The site on this YlxR domain-containing protein from Mycoplasmatota posed a problem of mixed chemistry: its helices displayed hydrophobic side chains among glutamates and lysines, so a binder had to cover nonpolar surface without stranding charges away from water. A 93-residue minibinder faced it with a β-sheet.

Target sequence: MNLMKMNEINSLKRKCIITNEIIEISKLIRFDYKKATNILKIDWNKNMNGRGAYFVPEKQNWEKIKKTRALNRIFKTNFTFELYLKLEPELEEKLWAKKHQD

Starting binder sequence: MKVTDVFEMLKEELGDKVELELFDNNKTIVLRAKGVALVFIKYGKRIWVTVAAYQNINGKKEPRYYSLYFDKNTTEEEVKAWIRWLRGIVDAQ

Co-folded model of the target and the binder:
Amino acid sequence: MNLMKMNEINSLKRKCIITNEIIEISKLIRFDYKKATNILKIDWNKNMNGRGAYFVPEKQNWEKIKKTRALNRIFKTNFTFELYLKLEPELEEKLWAKKHQD
Amino acid sequence: MKVTDVFEMLKEELGDKVELELFDNNKTIVLRAKGVALVFIKYGKRIWVTVAAYQNINGKKEPRYYSLYFDKNTTEEEVKAWIRWLRGIVDAQ
């Protein structure tokens, strides 16, 4: 994504589904859900076109998303525990595991 | 260590006690048993293991979640020891 598009995205704000804070989307992680195909993915580049949900990318917020199954509530869909278990490695590897290596 | 190596070790130790499936060009194992679900998934240079298990907490059966990974420094014996521990969890359900 070029710098001009990133600056436009940085001016937008969204509510974190856990903390309820309204902050710049550049500081949030976006989940993308397409109901027609029943596919939920992490939208790292914020360029997918499904229904979005956002959270502040701290590990305790993800733990609460799992505990409460917040994505089920937000997207009004009965996602299984397996979906949450499959999403977690991607979040850990990109957000939290590399922090400890540096 | 490859995901298929872990899959073979799981079959050996857990046999017919659990449901095991391979997905995503042998990058993902899903393990299901009564009261427990696990995903083993290769991402980057690690095999991540994420677990959902029901536990009896204050008289209520509640889900608990765990995660760990196997990497280049994880030995086959360490993985086998962890799988033996997992067998105990499965047997207790």

All structures and binding outcomes here came from computation, not experiment. Each mutant was made from the incumbent, the best binder so far, and compared with it.

The combination R32→V, Y43→T and A52→L was predicted to be deleterious. On strand 2, valine gave up the salt bridge to target E82, and on strand 3, threonine reached target E93 but no longer E90. L52 on strand 4 added target F81 to its contact with L85, and binder I41 met target K86, but these gains apparently did not cover the losses.

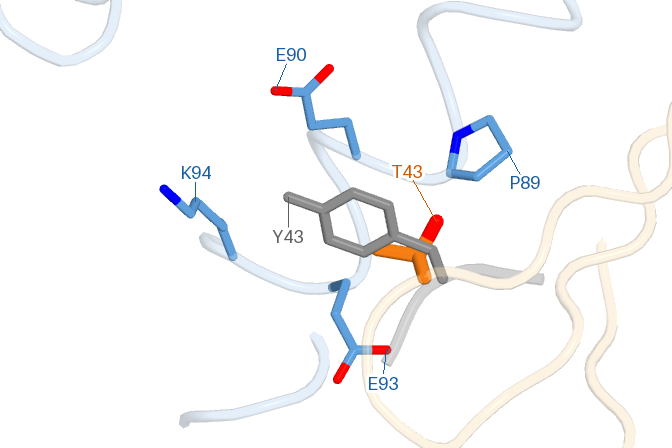
Y43→T near target P89, E90, E93 and K94, with the old side chain gray, the new one orange and target residues blue. Each close-up shows one of several predicted models, with close polar atoms joined by dashes; the text counts only contacts that most of the models share.

W48→K with A52→I, both on strand 4, was predicted to be strongly deleterious. The tryptophan had lain against target P89, E92, E93 and A97 and hydrogen-bonded to E93, while the alanine met L85. The mutant could not be placed reliably; loss of the broad ring or crowding by the branched isoleucine might have been responsible.

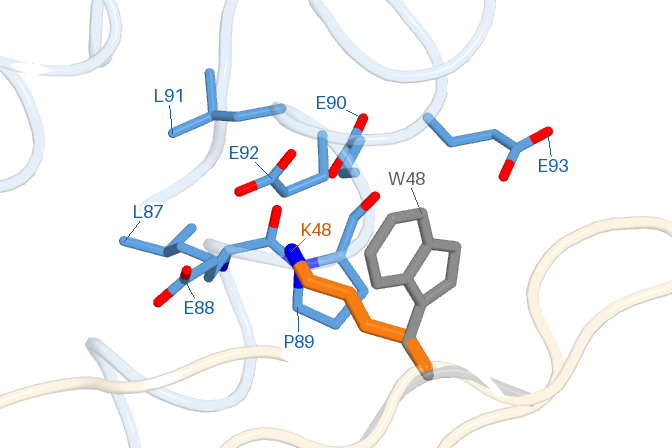
W48→K overlaid on the incumbent's pose, beside target P89, E92 and E93.

Pairing R32→N with A37→F also had a strongly deleterious predicted effect. No dependable complex emerged. Short, neutral asparagine could not reproduce the salt bridge to target E82, and phenylalanine added bulk on strand 3 where alanine had only grazed target L85. Their effects could not be separated.

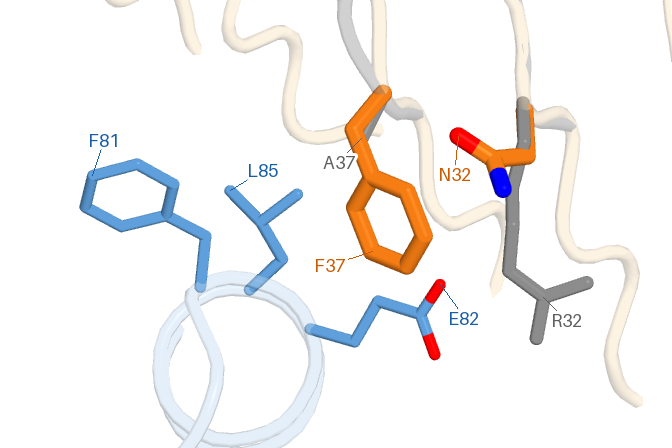
A37→F and R32→N overlaid on the incumbent's pose, near target F81, E82 and L85.

Y43→K alone was predicted to be strongly deleterious. Tyrosine had rested against target E90 and E93, whereas lysine left the binding geometry unresolved. Although a positive charge might seem suited to glutamates, the flat ring probably supplied packing that a flexible chain could not.

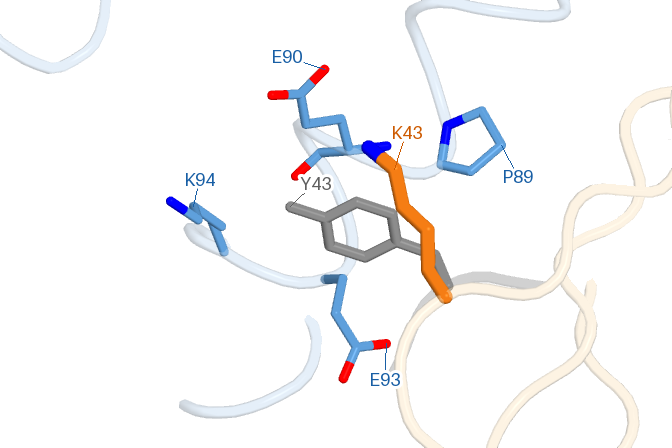
Y43→K overlaid on the incumbent's pose, near target E90 and E93.

For R32→K with Y43→S, the prediction was strongly deleterious, and no trustworthy pose was found. Lysine retained the charge that had paired with target E82, though with shorter reach, while serine removed the ring lying against target E90 and E93. This fitted a need for the tyrosine without excluding a cost at position 32.

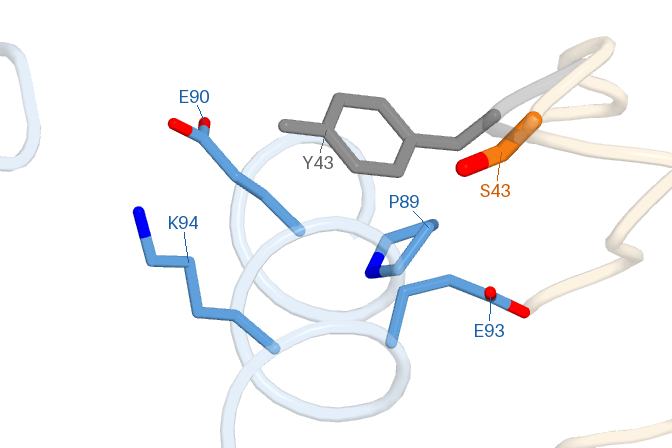
Y43→S near target P89, E90 and E93.

F23→I, on strand 1, was predicted to be neutral. Phenylalanine had made no consistent contact; isoleucine brushed target K86, and binder D24 formed a salt bridge with that lysine. Such peripheral ion pairs may gain little in competition with water. The starting design remained the incumbent.

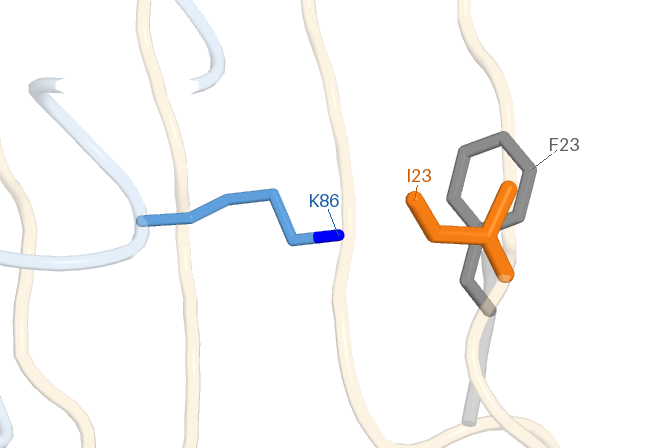
F23→I beside target K86.

Together, the strand 4 replacements R46→Y and V51→L were predicted to be strongly deleterious. Tyrosine removed the charge that had paired with target E93, and leucine enlarged a residue only marginally in contact with target L85. Without a reliable complex, the cause remained unclear.

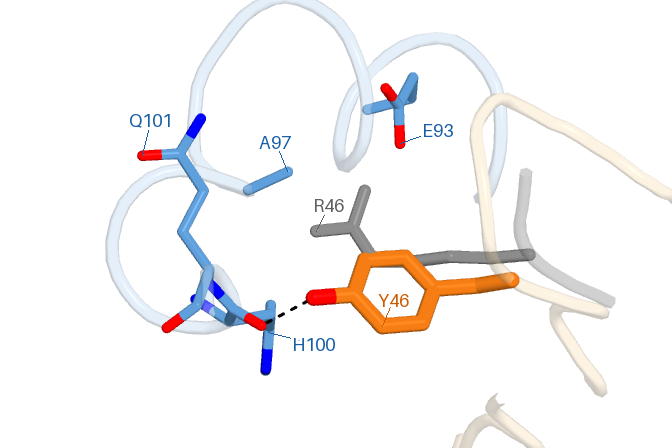
R46→Y near target E93, A97, H100 and Q101.

W48→Y with T50→L was likewise strongly deleterious in the prediction, and yielded no settled pose. Position 48 stayed aromatic, but strand 4 lost a threonine that had fitted against target L85, E88 and P89 and hydrogen-bonded to the L85 backbone. Leucine, larger and lacking a hydroxyl, plausibly disrupted that fit.

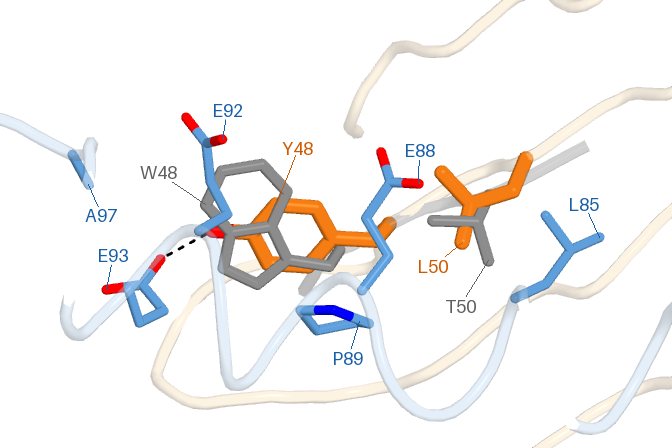
W48→Y and T50→L near target L85, E88, P89 and E93.

W48→Y with Y65→W was predicted to be strongly beneficial. On strand 5, W65 gave up tyrosine's hydrogen bond to the target K66 backbone but extended its packing from K66 and F81 to Y84 and L85. Binder Y48 lost target A97 yet kept P89, E92 and the hydrogen bond to E93. Binder V30, I41 and Y43 gained contact with target E82, K86 and P89, respectively, while binder R46 lost its salt bridge. Wider nonpolar coverage by the indole was a plausible explanation, although neither replacement was tested alone. Both were carried forward, and the tolerance of Y48 here cast suspicion on T50→L in the preceding mutant.

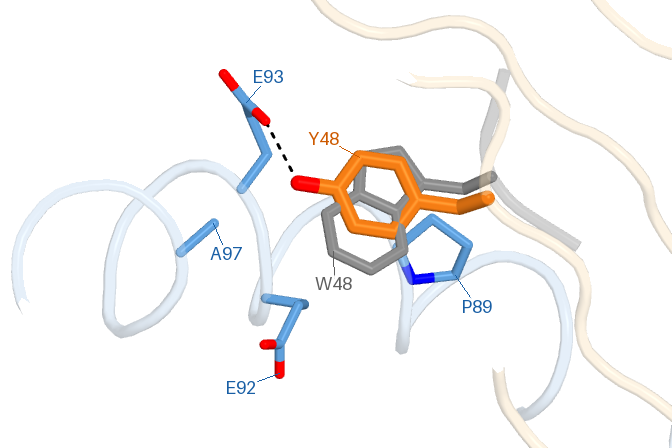
W48→Y near target P89, E92, E93 and A97.

On this background, W65→E was predicted to be strongly deleterious. The binder no longer had a well-defined position. Glutamate might have paired with target K66, but it was probably a poor substitute for an indole spanning target F81, Y84 and L85.

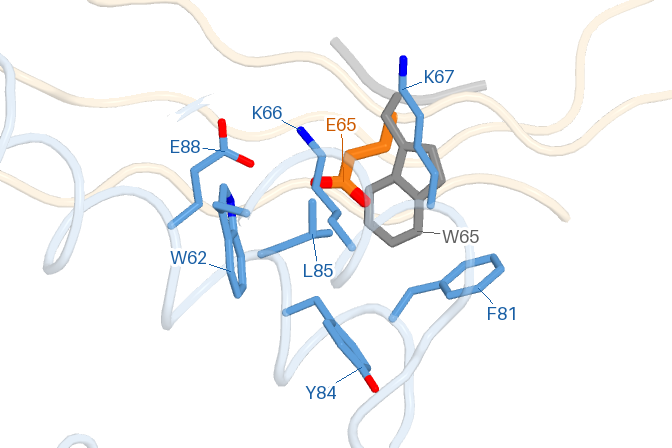
W65→E overlaid on the incumbent's pose, near target K66, F81, Y84 and L85.

V51→M was predicted to be beneficial and entered the incumbent. Methionine, like valine, only skimmed target L85, and binder S67 lost its hydrogen bond to target E88. The contacts did not explain the improvement.

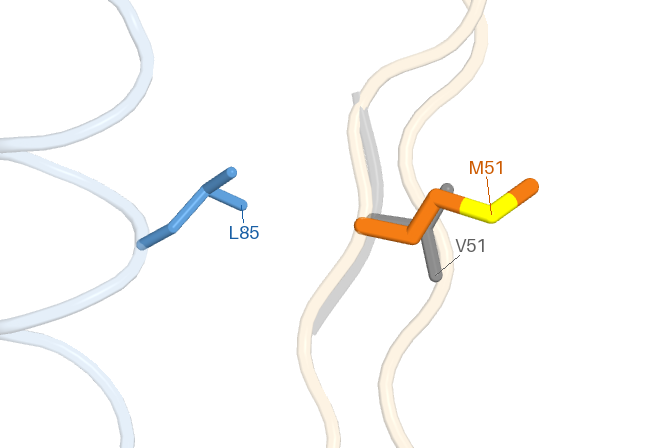
V51→M near target L85.

The mutant carrying R46→K, T50→S and A52→L was predicted to be strongly deleterious. Position 46 remained peripheral. Serine kept threonine's packing partners but hydrogen-bonded to target E88 instead of the L85 backbone. Leucine met target F81 and L85, as alanine by now did, while binder Y54 and P63 lost F81 and binder V30 lost target E82. The altered hydrogen bond, the added bulk or both may have shifted the sheet.

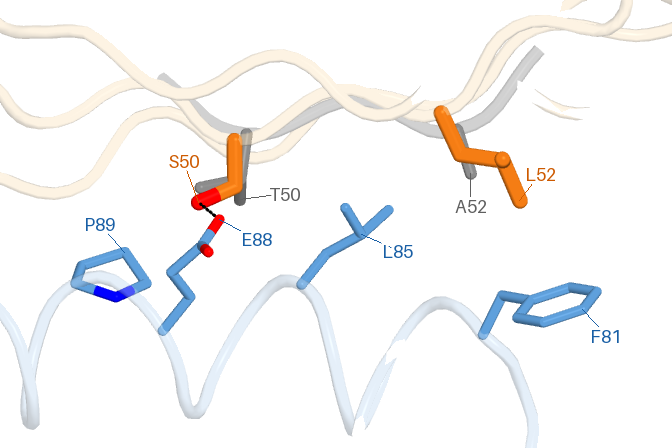
T50→S and A52→L near target F81, L85, E88 and P89.

Combining V30→E with T50→L gave a strongly deleterious prediction and no credible pose. Glutamate introduced a like charge on strand 2 where valine had touched target E82, and leucine again removed the hydroxyl that bonded to the target backbone. Either could have contributed.

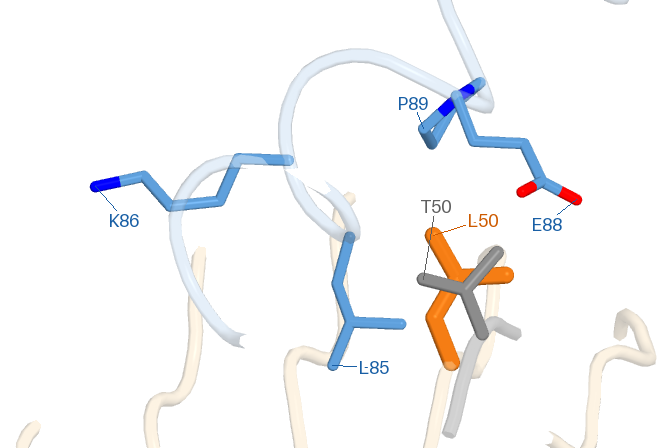
T50→L near target L85, K86, E88 and P89.

F23→I, L38→V and G44→S were jointly predicted to be beneficial, and all were retained. Located on strand 1, strand 3 and a loop, these positions had only glancing contact with target K86, L85 and E93, respectively, both before and after. The contacts thus offered no explanation. F23→I had been neutral in an earlier background, which hinted at a role for the other replacements or for the combination.

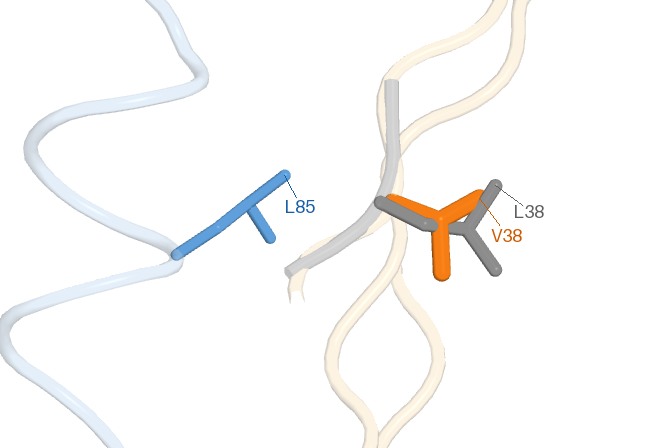
L38→V near target L85.

The predicted effect of V39→L, on strand 3, was neutral, and it was not kept. Leucine covered target L85 and K86 as valine had, suggesting that either aliphatic side chain sufficed. Binder R32 took over from V30 in packing against target E82, and binder R46 reached target A97.

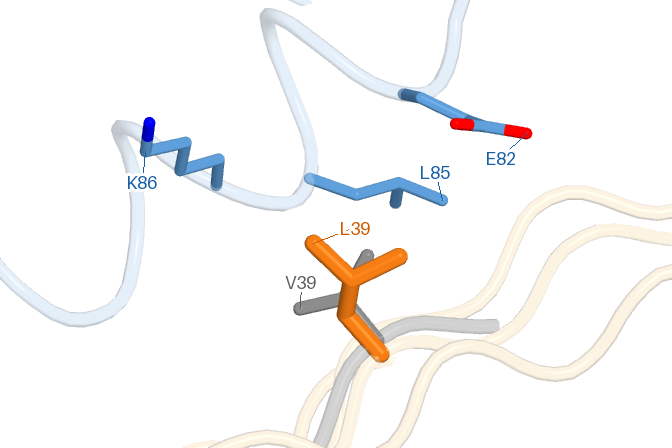
V39→L near target E82, L85 and K86.

A37→F with A52→F was predicted to be neutral, leaving the incumbent in place. Both rings met target F81, but position 52 lost target L85, and binder Y54 and P63 lost F81. The rings appeared to exchange old contacts for new ones. The result also showed that bulk at these positions could be tolerated, at least in this pairing.

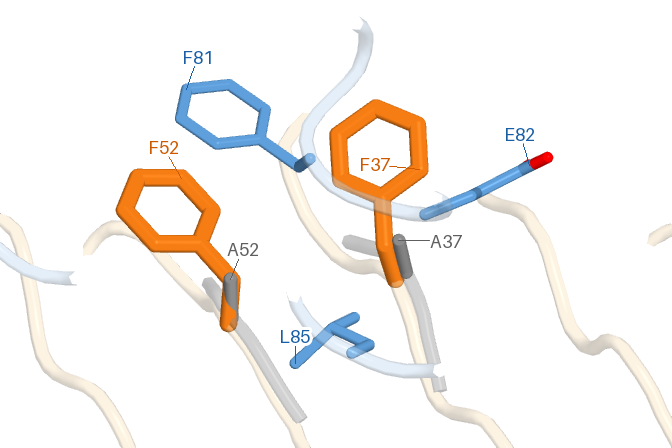
A52→F and A37→F near target F81, E82 and L85.

The best design overall carried F23→I, L38→V, G44→S, W48→Y, V51→M and Y65→W. As a set, these replacements were predicted to be strongly beneficial relative to the start, and the interface was modelled with confidence.

Final binder sequence: MKVTDVFEMLKEELGDKVELELIDNNKTIVLRAKGVAVVFIKYSKRIYVTMAAYQNINGKKEPRWYSLYFDKNTTEEEVKAWIRWLRGIVDAQ

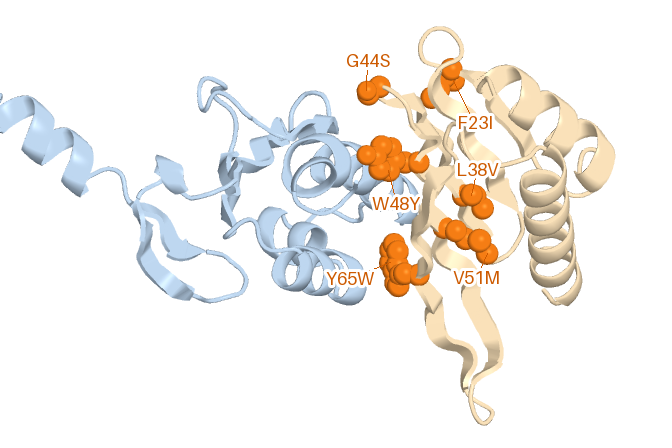
The final complex, with the target pale blue, the binder pale orange and side chains that differ from the start as orange spheres.

The predictions favored a sheet bearing aromatic side chains at both ends of the site: W65 over target K66, K67, F81, Y84 and L85, and Y43 and Y48 around target P89 and the neighbouring glutamates, with Y48 hydrogen-bonded to E93. Between them, they favored T50 bonded to the target L85 backbone and aliphatic residues at binder positions 39 and 41. Binder A52, Y54 and P63 gathered around target F81, while binder V30 and R32 offered packing and a salt bridge to target E82.

The clearest changes to avoid were lysine at binder position 43 and glutamate at 65, each of which traded a ring for a seemingly complementary charge. Every mutant that replaced R32 or T50 also fared worse, although always in combination with other changes, and larger side chains at 37, 39 and 52 brought no predicted advantage.